The target is the fluoride ion transporter CrcB from Actinomycetota.

Target sequence: MSRRPAAPSALVVSGLTELAAGALSGWVYTAVKRDPKSLRGLGVRAPHRIRQWHLDLAMLGGFTAICGIAVPDAPRLTTAALAVGAWTNAFAFLPLAFRPDLEDRPIYAAPVAASFVATSIGFCGIARTAYLRYRGA

Starting minibinder sequence: DERTELIASATLATLSFFASESAEDGLDDDDEAKIEGFLGFFIFAFGRPFREAFTAKLDKEDSPAAEALRRILRKVLRSL

Here is the predicted structure of the unmutated complex.
């Protein structure tokens, strides 16, 4: 009977899912590069925000998964904050592709600030947990 | 150890993807800053074993993304 691999944590699943979304969003980014006129007809006013969305989904998804693998025992607050922060930080760019004027408005800025707080709690919690494991070794 | 090697490999793959997608139009300052931030974070959080494993793996790569990452890694290490 072969050994079964340990089940991935919820944080790893979230990170890999976001990475997959990043890969799939590559179709949208390719369309932006090849035919920006058609996308303007669909309402895309700031195509460079599509690039930011695509790249950040892939990067934050990948790093979330890495953190989950590296620190599987991170506290639930840390993992929830990182997952929520990583998704919302990446997706914050998508509305700006259609409505770039939102960037300075409080209805947009407040949720983005909350996302930065969540991301900070997440990554700092990962680093703290990793440090405590290193020191205890 | 095995975990450190995995984390180093996964980080290199992630940053190489970002660098190669960004290098298509040239790395701008914002993209470079993101790579610097994550690389610095991972060196800080996972320490010397990560740095050594990551550097060894990066040294074996010969792509334009790898050259960009080596330059950025040197910059990060000088800042630490």
């Amino acid at each position: 009977m072969s050994r079964r691999p340990a089940a991935p944590s919820a944080l790893v699943v979230s990170g890999l899912t976001e990475l997959a979304a990043g890969a799939l969003s590559g179709w949208v980014y390719t369309a932006v590069k090849r035919d920006p006129k058609s996308l303007r007809g669909l309402g895309v006013r700031a195509p460079h925000r599509i690039r930011q969305w695509h790249l950040d989904l892939a990067m934050l998804g990948g790093f979330t998964a890495i953190c989950g693998i590296a620190v599987p025992d991170a506290p639930r607050l840390t993992t929830a904050a990182l997952a929520v922060g990583a998704w919302t930080n990446a997706f914050a760019f998508l509305p700006l592709a259609f409505r770039p004027d939102l960037e300075d408005r409080p209805i947009y800025a407040a949720p983005v600030a909350a996302s930065f707080v969540a991301t900070s709690i997440g990554f700092c919690g990962i680093a703290r947990t990793a440090y405590l494991r290193y020191r205890g070794a | 150890d095995e975990r450190t090697e995995l984390i180093a490999s996964a980080t290199l793959a992630t940053l190489s993807f970002f660098a190669s997608e960004s290098a298509e139009d040239g790395l701008d300052d914002d993209d470079e800053a993101k790579i610097e931030g994550f690389l610095g974070f991972f060196i800080f959080a996972f320490g010397r074993p990560f740095r050594e494993a990551f550097t060894a793996k990066l040294d074996k790569e010969d792509s334009p993304a790898a050259e960009a990452l080596r330059r950025i890694l040197r910059k990060v290490l000088r800042s630490l």

All structures here are modeled, and every effect on binding is a computed estimate that no experiment has tested.

## Design 1: K34T + F46L

The binder's K34 forms a salt bridge with target D56, and its F46 rests on target A70 and V71. The binder bearing K34T + F46L is predicted to underperform the starting design, which remains the running best. The model cannot place the variant reliably. Losing a charge pair, a broad aromatic surface or both may be responsible.

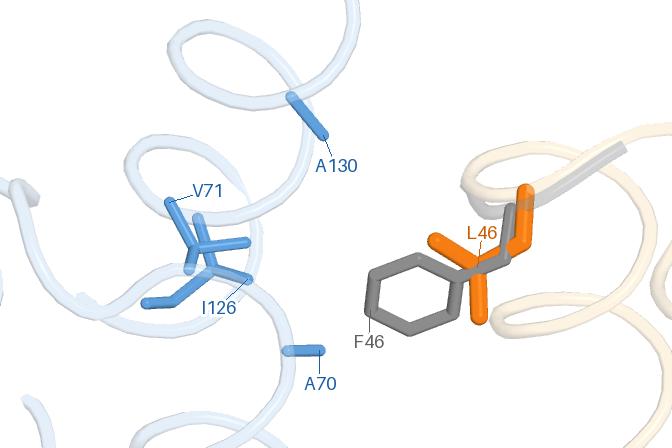
F46L beside target A70, V71, I126 and A130, with the old side chain in gray, the new one in orange and target residues in blue. Dashes in these pictures mark polar contacts in a single prediction; only those that persist from model to model count as bonds in the text.

## Design 2: F18V + F38Y

Binder F18 lies against target L55 and M59, while binder F38 covers target M59, L60, F63 and F123. Set against the running best, the variant is predicted to bind better, and both swaps are kept. V18 retains only the M59 contact, and Y38 keeps the old ring's partners. Binder D28 now pairs with target R51, and binder K34 reaches target M59. Tyrosine probably suits the site because it preserves the aromatic face, though no hydrogen bond to the target explains an advantage.

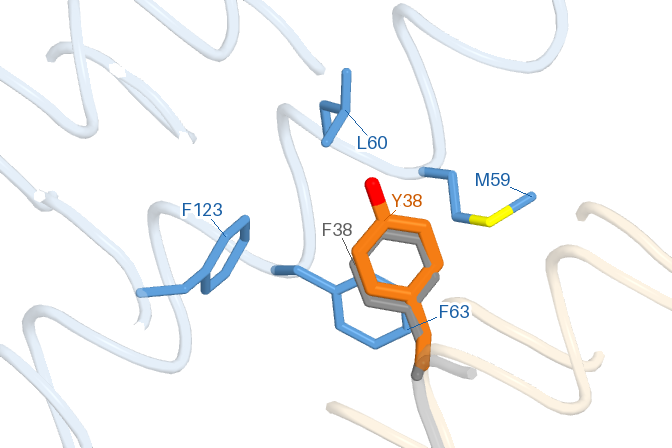
F38Y with target M59, L60, F63 and F123.

## Design 3: A45M + F46G

On the binder's second helix, A45 meets target A127, and F46 meets target A70, V71 and A130. For A45M + F46G, the prediction is worse binding. M45 reaches target A130 and binder T11 meets target F63, but G46 makes no lasting contact. Glycine removes a large hydrophobic surface and tends to loosen helices, costs that the methionine may not offset.

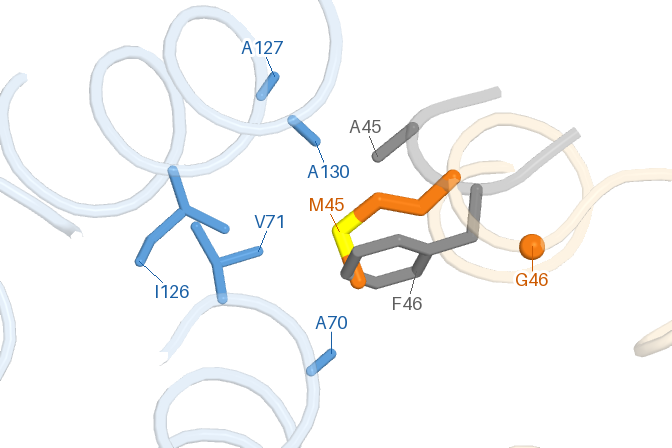
A45M + F46G near target A70, V71, A127 and A130.

## Design 4: Y38F + F42I

Binder Y38 sits on target M59, L60, F63 and F123, and binder F42 on target F63 and I66. Predicted binding with Y38F + F42I worsens. F38 shifts to target F63 and I66, while I42 only grazes I66. Binder T14 trades target F63 for G62, and binder S22 loses its hydrogen bond to target R51. Changes on both binder helices suggest that the pair alters how the whole face seats.

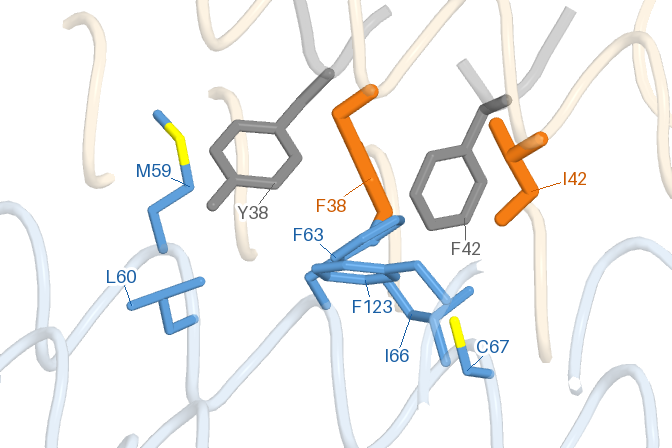
Y38F + F42I among target M59, L60, F63, I66 and F123.

## Design 5: I7V + F42A

I7, on the binder's first helix, contacts target I66 and A70. F42, on the second, contacts target F63 and I66. The binder bearing I7V + F42A is predicted to outperform the running best by a wide margin and takes its place. V7 lies against target I69 and A70, and A42 just brushes target F63. Binder R3 gains a hydrogen bond to the backbone of target I69, and binder T11 and L15 reach target F63 and M59, respectively. Binder K34 leaves target M59, and binder F46 leaves target V71. Less bulk may let the first helix settle more closely, although neither swap can be credited alone.

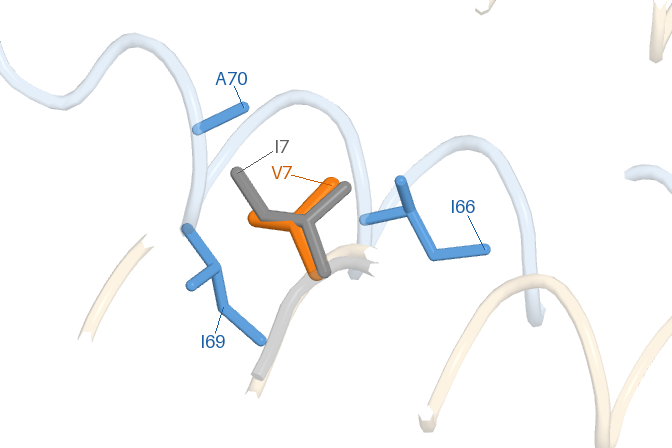
I7V with target I66, I69 and A70.

## Design 6: F46W

Binder F46 now touches target I66, A70, A130 and Y134. Compared with the running best, the F46W variant is predicted to bind far worse. W46 contacts target I66, C67 and A70. Binder K34 regains target M59, but binder T14 and L15 lose it, and binder R3 loses its hydrogen bond to target I69. The larger indole probably pushes the first helix out of its close fit.

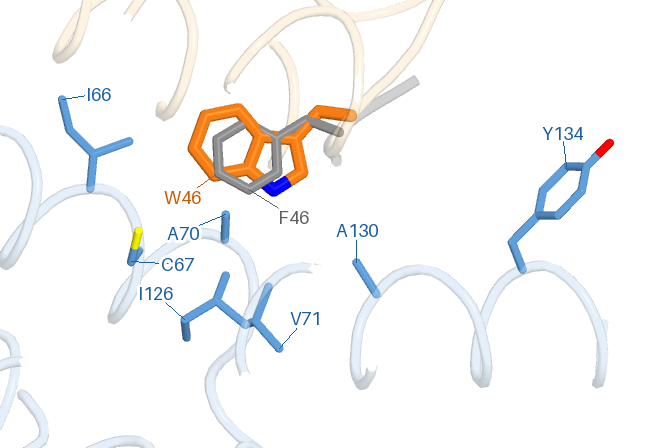
F46W among target I66, C67, A70, A130 and Y134.

## Design 7: A10R + A42R

Binder A10 rests on target I66, and binder A42 lightly touches target F63. The computed call on A10R + A42R is far worse binding. No dependable bound arrangement emerges. Both swaps put a long, charged side chain where a methyl group faced a nonpolar surface, so crowding and the cost of burying charge are plausible causes.

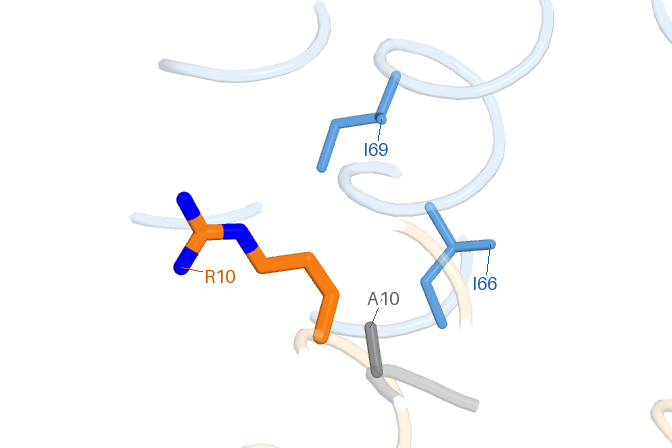
A10R near target I66 and I69.

## Design 8: V18F

Binder V18 contacts target M59, and this swap restores the starting residue. Predicted binding with V18F holds, and the running best keeps valine. F18 adds target L55, while binder R3 loses its hydrogen bond to target I69 and binder F46 leaves target A130. These changes may cancel. Tolerance of either residue hints that F38Y mattered more in design 2, though the surrounding sequence has since changed.

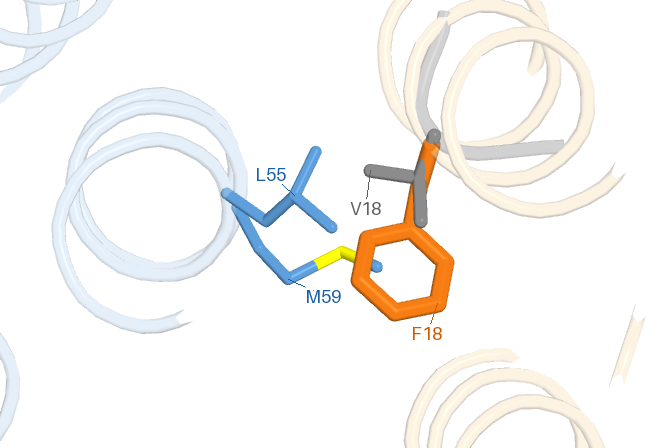
V18F beside target L55 and M59.

## Design 9: A23I

A23, late in the binder's first helix, has no consistent contact with the target. The binder bearing A23I is predicted to outperform the running best, and the swap is carried forward. I23 also stays clear of the target. Elsewhere, binder E21 gains a hydrogen bond to target H54, and binder R3 exchanges its hydrogen bond to target I69 for packing. Binder F41 and F46 lose target A127 and A130, respectively. An indirect effect on the binder's shape is possible, but the contacts do not explain the gain.

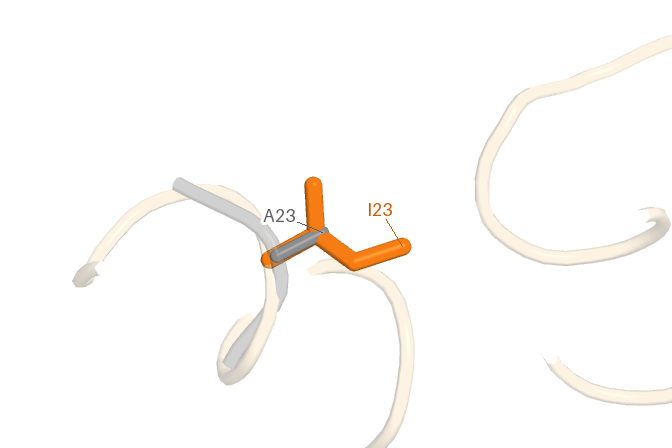
A23I, with no target residue near enough to be drawn.

## Design 10: V7W + A42I

Binder V7 fits against target I69 and A70, and binder A42 skims target F63. Weighed against the running best, the variant's predicted binding is far worse. The model finds no convincing complex. Both positions that shrank in design 5 grow here, which supports the inference that this face has little spare room.

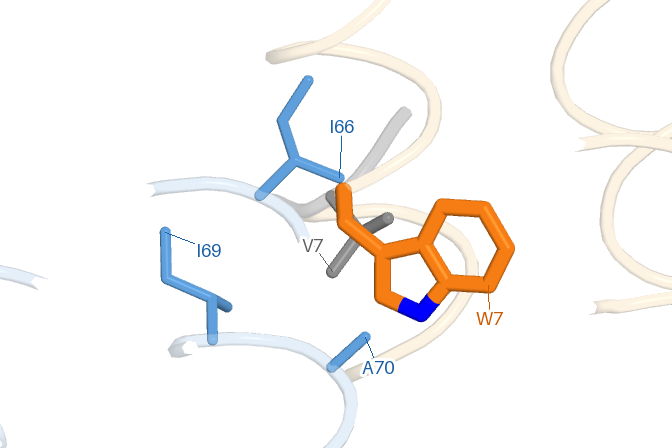
V7W with target I66, I69 and A70.

## Design 11: A10L + Y38F

Binder A10 contacts target I66, and binder Y38 contacts target M59, L60, F63 and F123. For A10L + Y38F, the modeled result is worse binding. Both new residues keep those partners, but binder T14 loses target M59. Leucine may hold the first helix farther out, or the tyrosine hydroxyl may matter in a way the contacts do not show.

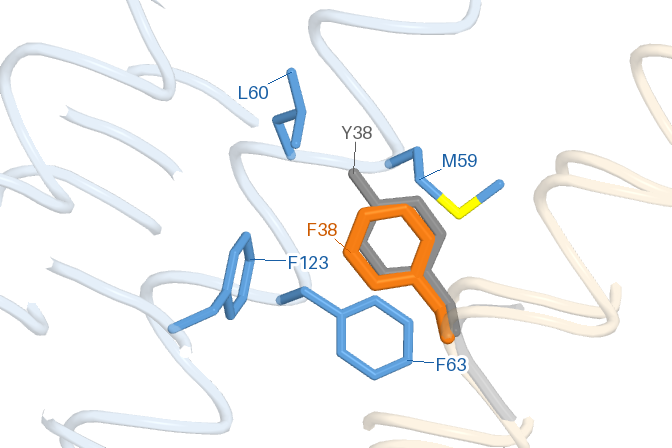
Y38F with target M59, L60, F63 and F123.

## Design 12: I35H + F46D

Binder I35 makes only glancing contact with target M59, whereas binder F46 lies on target I66, C67 and A70. Predicted binding with I35H + F46D worsens sharply, and the variant has no trustworthy position on the target. A carboxylate would be costly to bury on that nonpolar patch, though the histidine may also contribute.

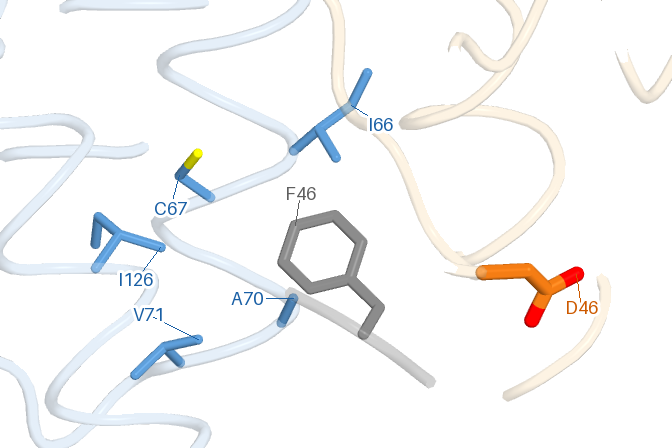
F46D laid onto the earlier design's pose, near target I66, C67 and A70.

## Design 13: E21Q + D28L

Binder E21 hydrogen-bonds to target H54 and touches target L55, while binder D28 forms a salt bridge with target R51. The binder bearing E21Q + D28L is predicted to outperform the running best and replaces it. Q21 lies against target Y29 and L55, and L28 has no stable partner on the target. Binder L27 now meets target R51, and binder F17 leaves target H54. Binder D25 and D31 both pair with R51 in this design, so the lost bridge may be dispensable, and shedding charge may make this acidic region easier to desolvate.

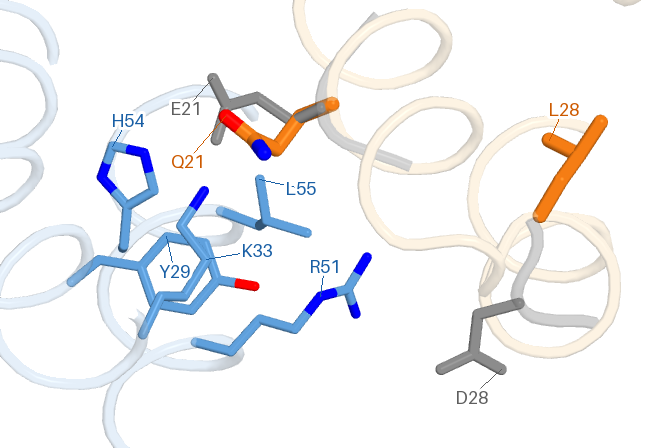
E21Q + D28L near target Y29, R51, H54 and L55.

## Design 14: I35V

I35, on the binder's second helix, only grazes target M59. The I35V variant's predicted binding is equivalent to that of the running best, which stays unchanged. V35 makes the same faint contact, suggesting that isoleucine's extra carbon does little at the interface.

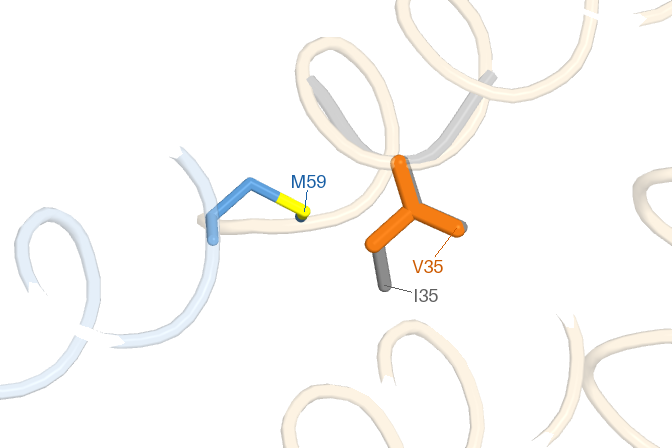
I35V beside target M59.

## Design 15: L15I + K34Y

Binder L15 touches target M59 and F63, and binder K34 pairs with target D56. The computed call on L15I + K34Y is no real difference, and neither swap is kept. I15 retains only F63. Y34 hydrogen-bonds to target D56 and the backbone of target L55, and leans on target M59. Binder F41 and A42 also settle against target F63. These additions plausibly balance the lost salt bridge and leucine contact.

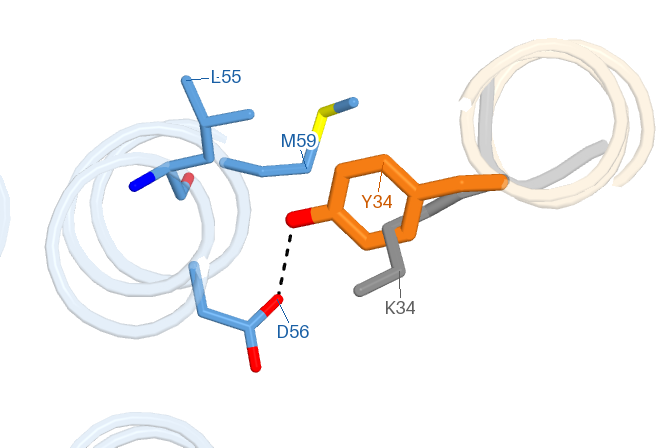
K34Y with target L55, D56 and M59.

## Design 16: R3K

Binder R3 lies along target I69, A70 and P72, close to the like charge of target R133. Modeled binding with R3K holds, and arginine stays in the running best. K3 touches target I69 and hydrogen-bonds to the backbone of target A70, still near R133. Either long, flexible basic side chain appears able to serve here.

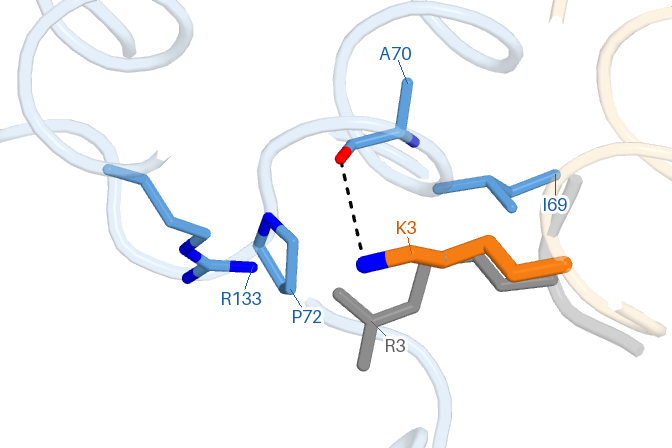
R3K near target I69, A70, P72 and R133.

## Design 17: L15F + Y38M

Binder L15 and Y38 share target M59 and F63, and Y38 also reaches target L60 and F123. The binder bearing L15F + Y38M is predicted to fall far short of the running best. F15 loses M59, and M38 loses F123. Binder T11 and T14 come away from target F63, and T14 from M59 as well, although binder K34 gains target M59 and binder F41 gains target F63 and A127. Adding a ring to one helix while removing one from the other may tilt the binder off its central contacts.

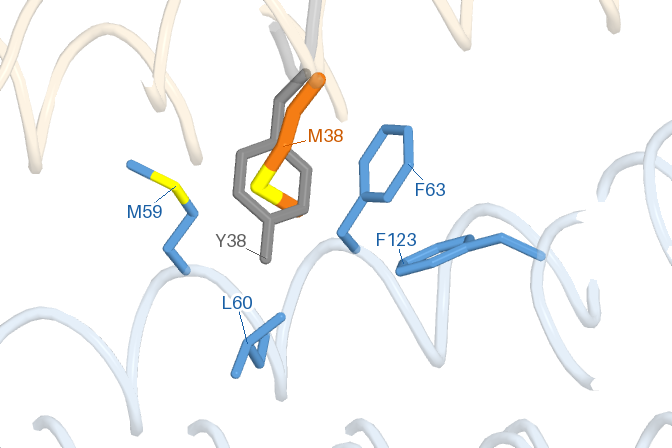
Y38M with target M59, L60, F63 and F123.

## Design 18: R3V + F41L

Binder R3 runs along target I69, A70 and P72, and binder F41 spans target C67, F123 and I126. Against the running best, this variant is predicted to bind far worse. V3 only skims target I69 and A70, and L41 keeps just target F123. Binder V7 also loses target I69, and binder F46 loses target C67. The reduced reach apparently outweighs any benefit of removing a positive charge near target R133.

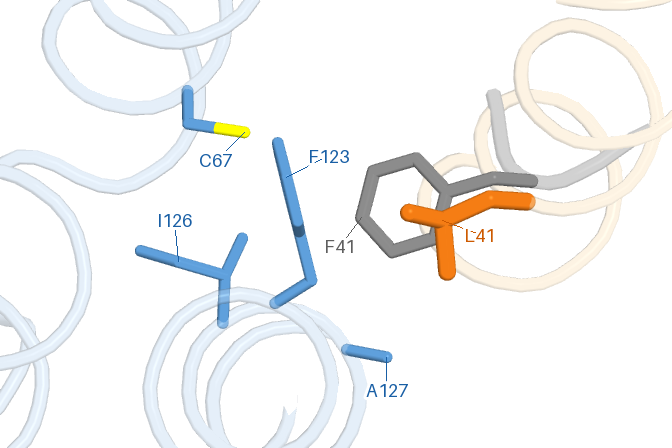
F41L among target C67, F123, I126 and A127.

## Design 19: D25W + D31N

Binder D25 hydrogen-bonds to target Y29 and forms salt bridges with target K33 and R51. Binder D31 also pairs with R51. For D25W + D31N, the prediction is far worse binding, and the running best stands. The model settles on no reliable complex. Neither replacement can form a salt bridge, and tryptophan adds considerable bulk, so a disrupted polar network is a likely cause.

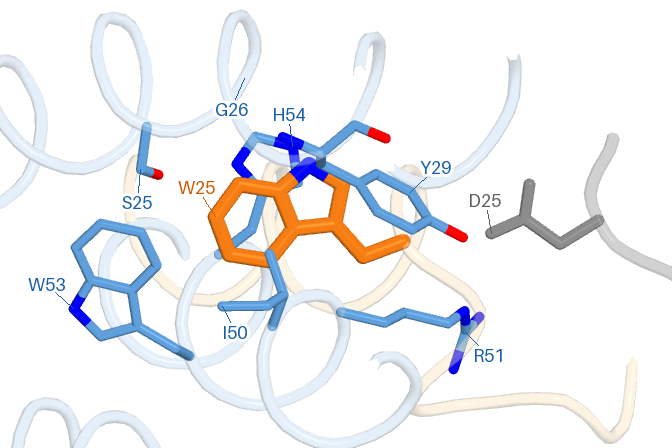
D25W laid onto the earlier design's pose, near target Y29, R51, W53 and H54.

## The overall best

Design 13 ranks highest, with predicted binding far better than that of the start and a confidently modeled interface. It carries I7V + F18V + E21Q + A23I + D28L + F38Y + F42A.

Final sequence: DERTELVASATLATLSFVASQSIEDGLLDDDEAKIEGYLGFAIFAFGRPFREAFTAKLDKEDSPAAEALRRILRKVLRSL

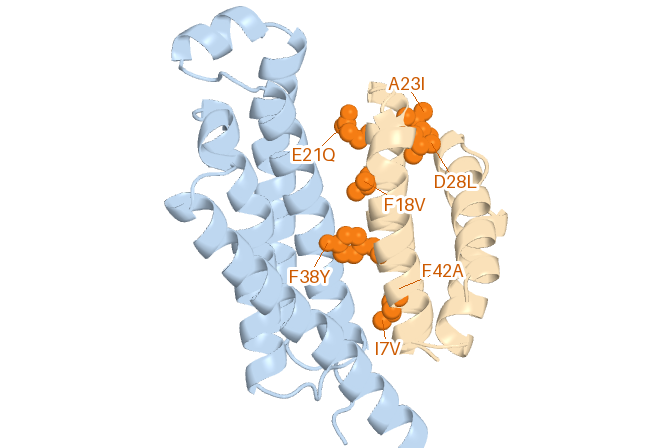
The whole final complex, with the target in pale blue, the binder in pale orange and side chains that differ from the start as orange spheres.

## What the target wants

The predictions favor aromatic rings of the right size along the binder's second helix. Y38 covers target M59, L60, F63 and F123, F41 spans target C67, F123 and I126, and F46 covers target I66, C67 and A70. Every design that replaces one of these residues ranks lower. Only F46W tests such a change alone, and it indicates that a larger ring can be far worse.

Beside those rings, the predictions favor small side chains at binder V7, A10 and A42. These probably allow the close approach that puts binder T11, T14 and L15 on the target's M59 and F63 patch. At binder position 3, arginine or lysine supplies the length to lie along target I69 and A70.

At the polar end, the favored design keeps acids at binder positions 24, 25 and 31, facing target K33 and R51. It also gives target D56 a partner in binder K34, for which tyrosine is comparable when paired with L15I. Not every charge is needed, since neutral Q21 and L28 together rank above the binder's original acids. Binder position 18 accepts valine or phenylalanine, position 35 accepts isoleucine or valine, and I23 is favored without a steady target contact.

The predictions argue against charge on the hydrophobic face, extra bulk at the small positions, removal of the second helix's key rings and the joint loss of binder D25 and D31. Most of these warnings rest on paired swaps, so they apply more firmly to the combinations than to any single residue.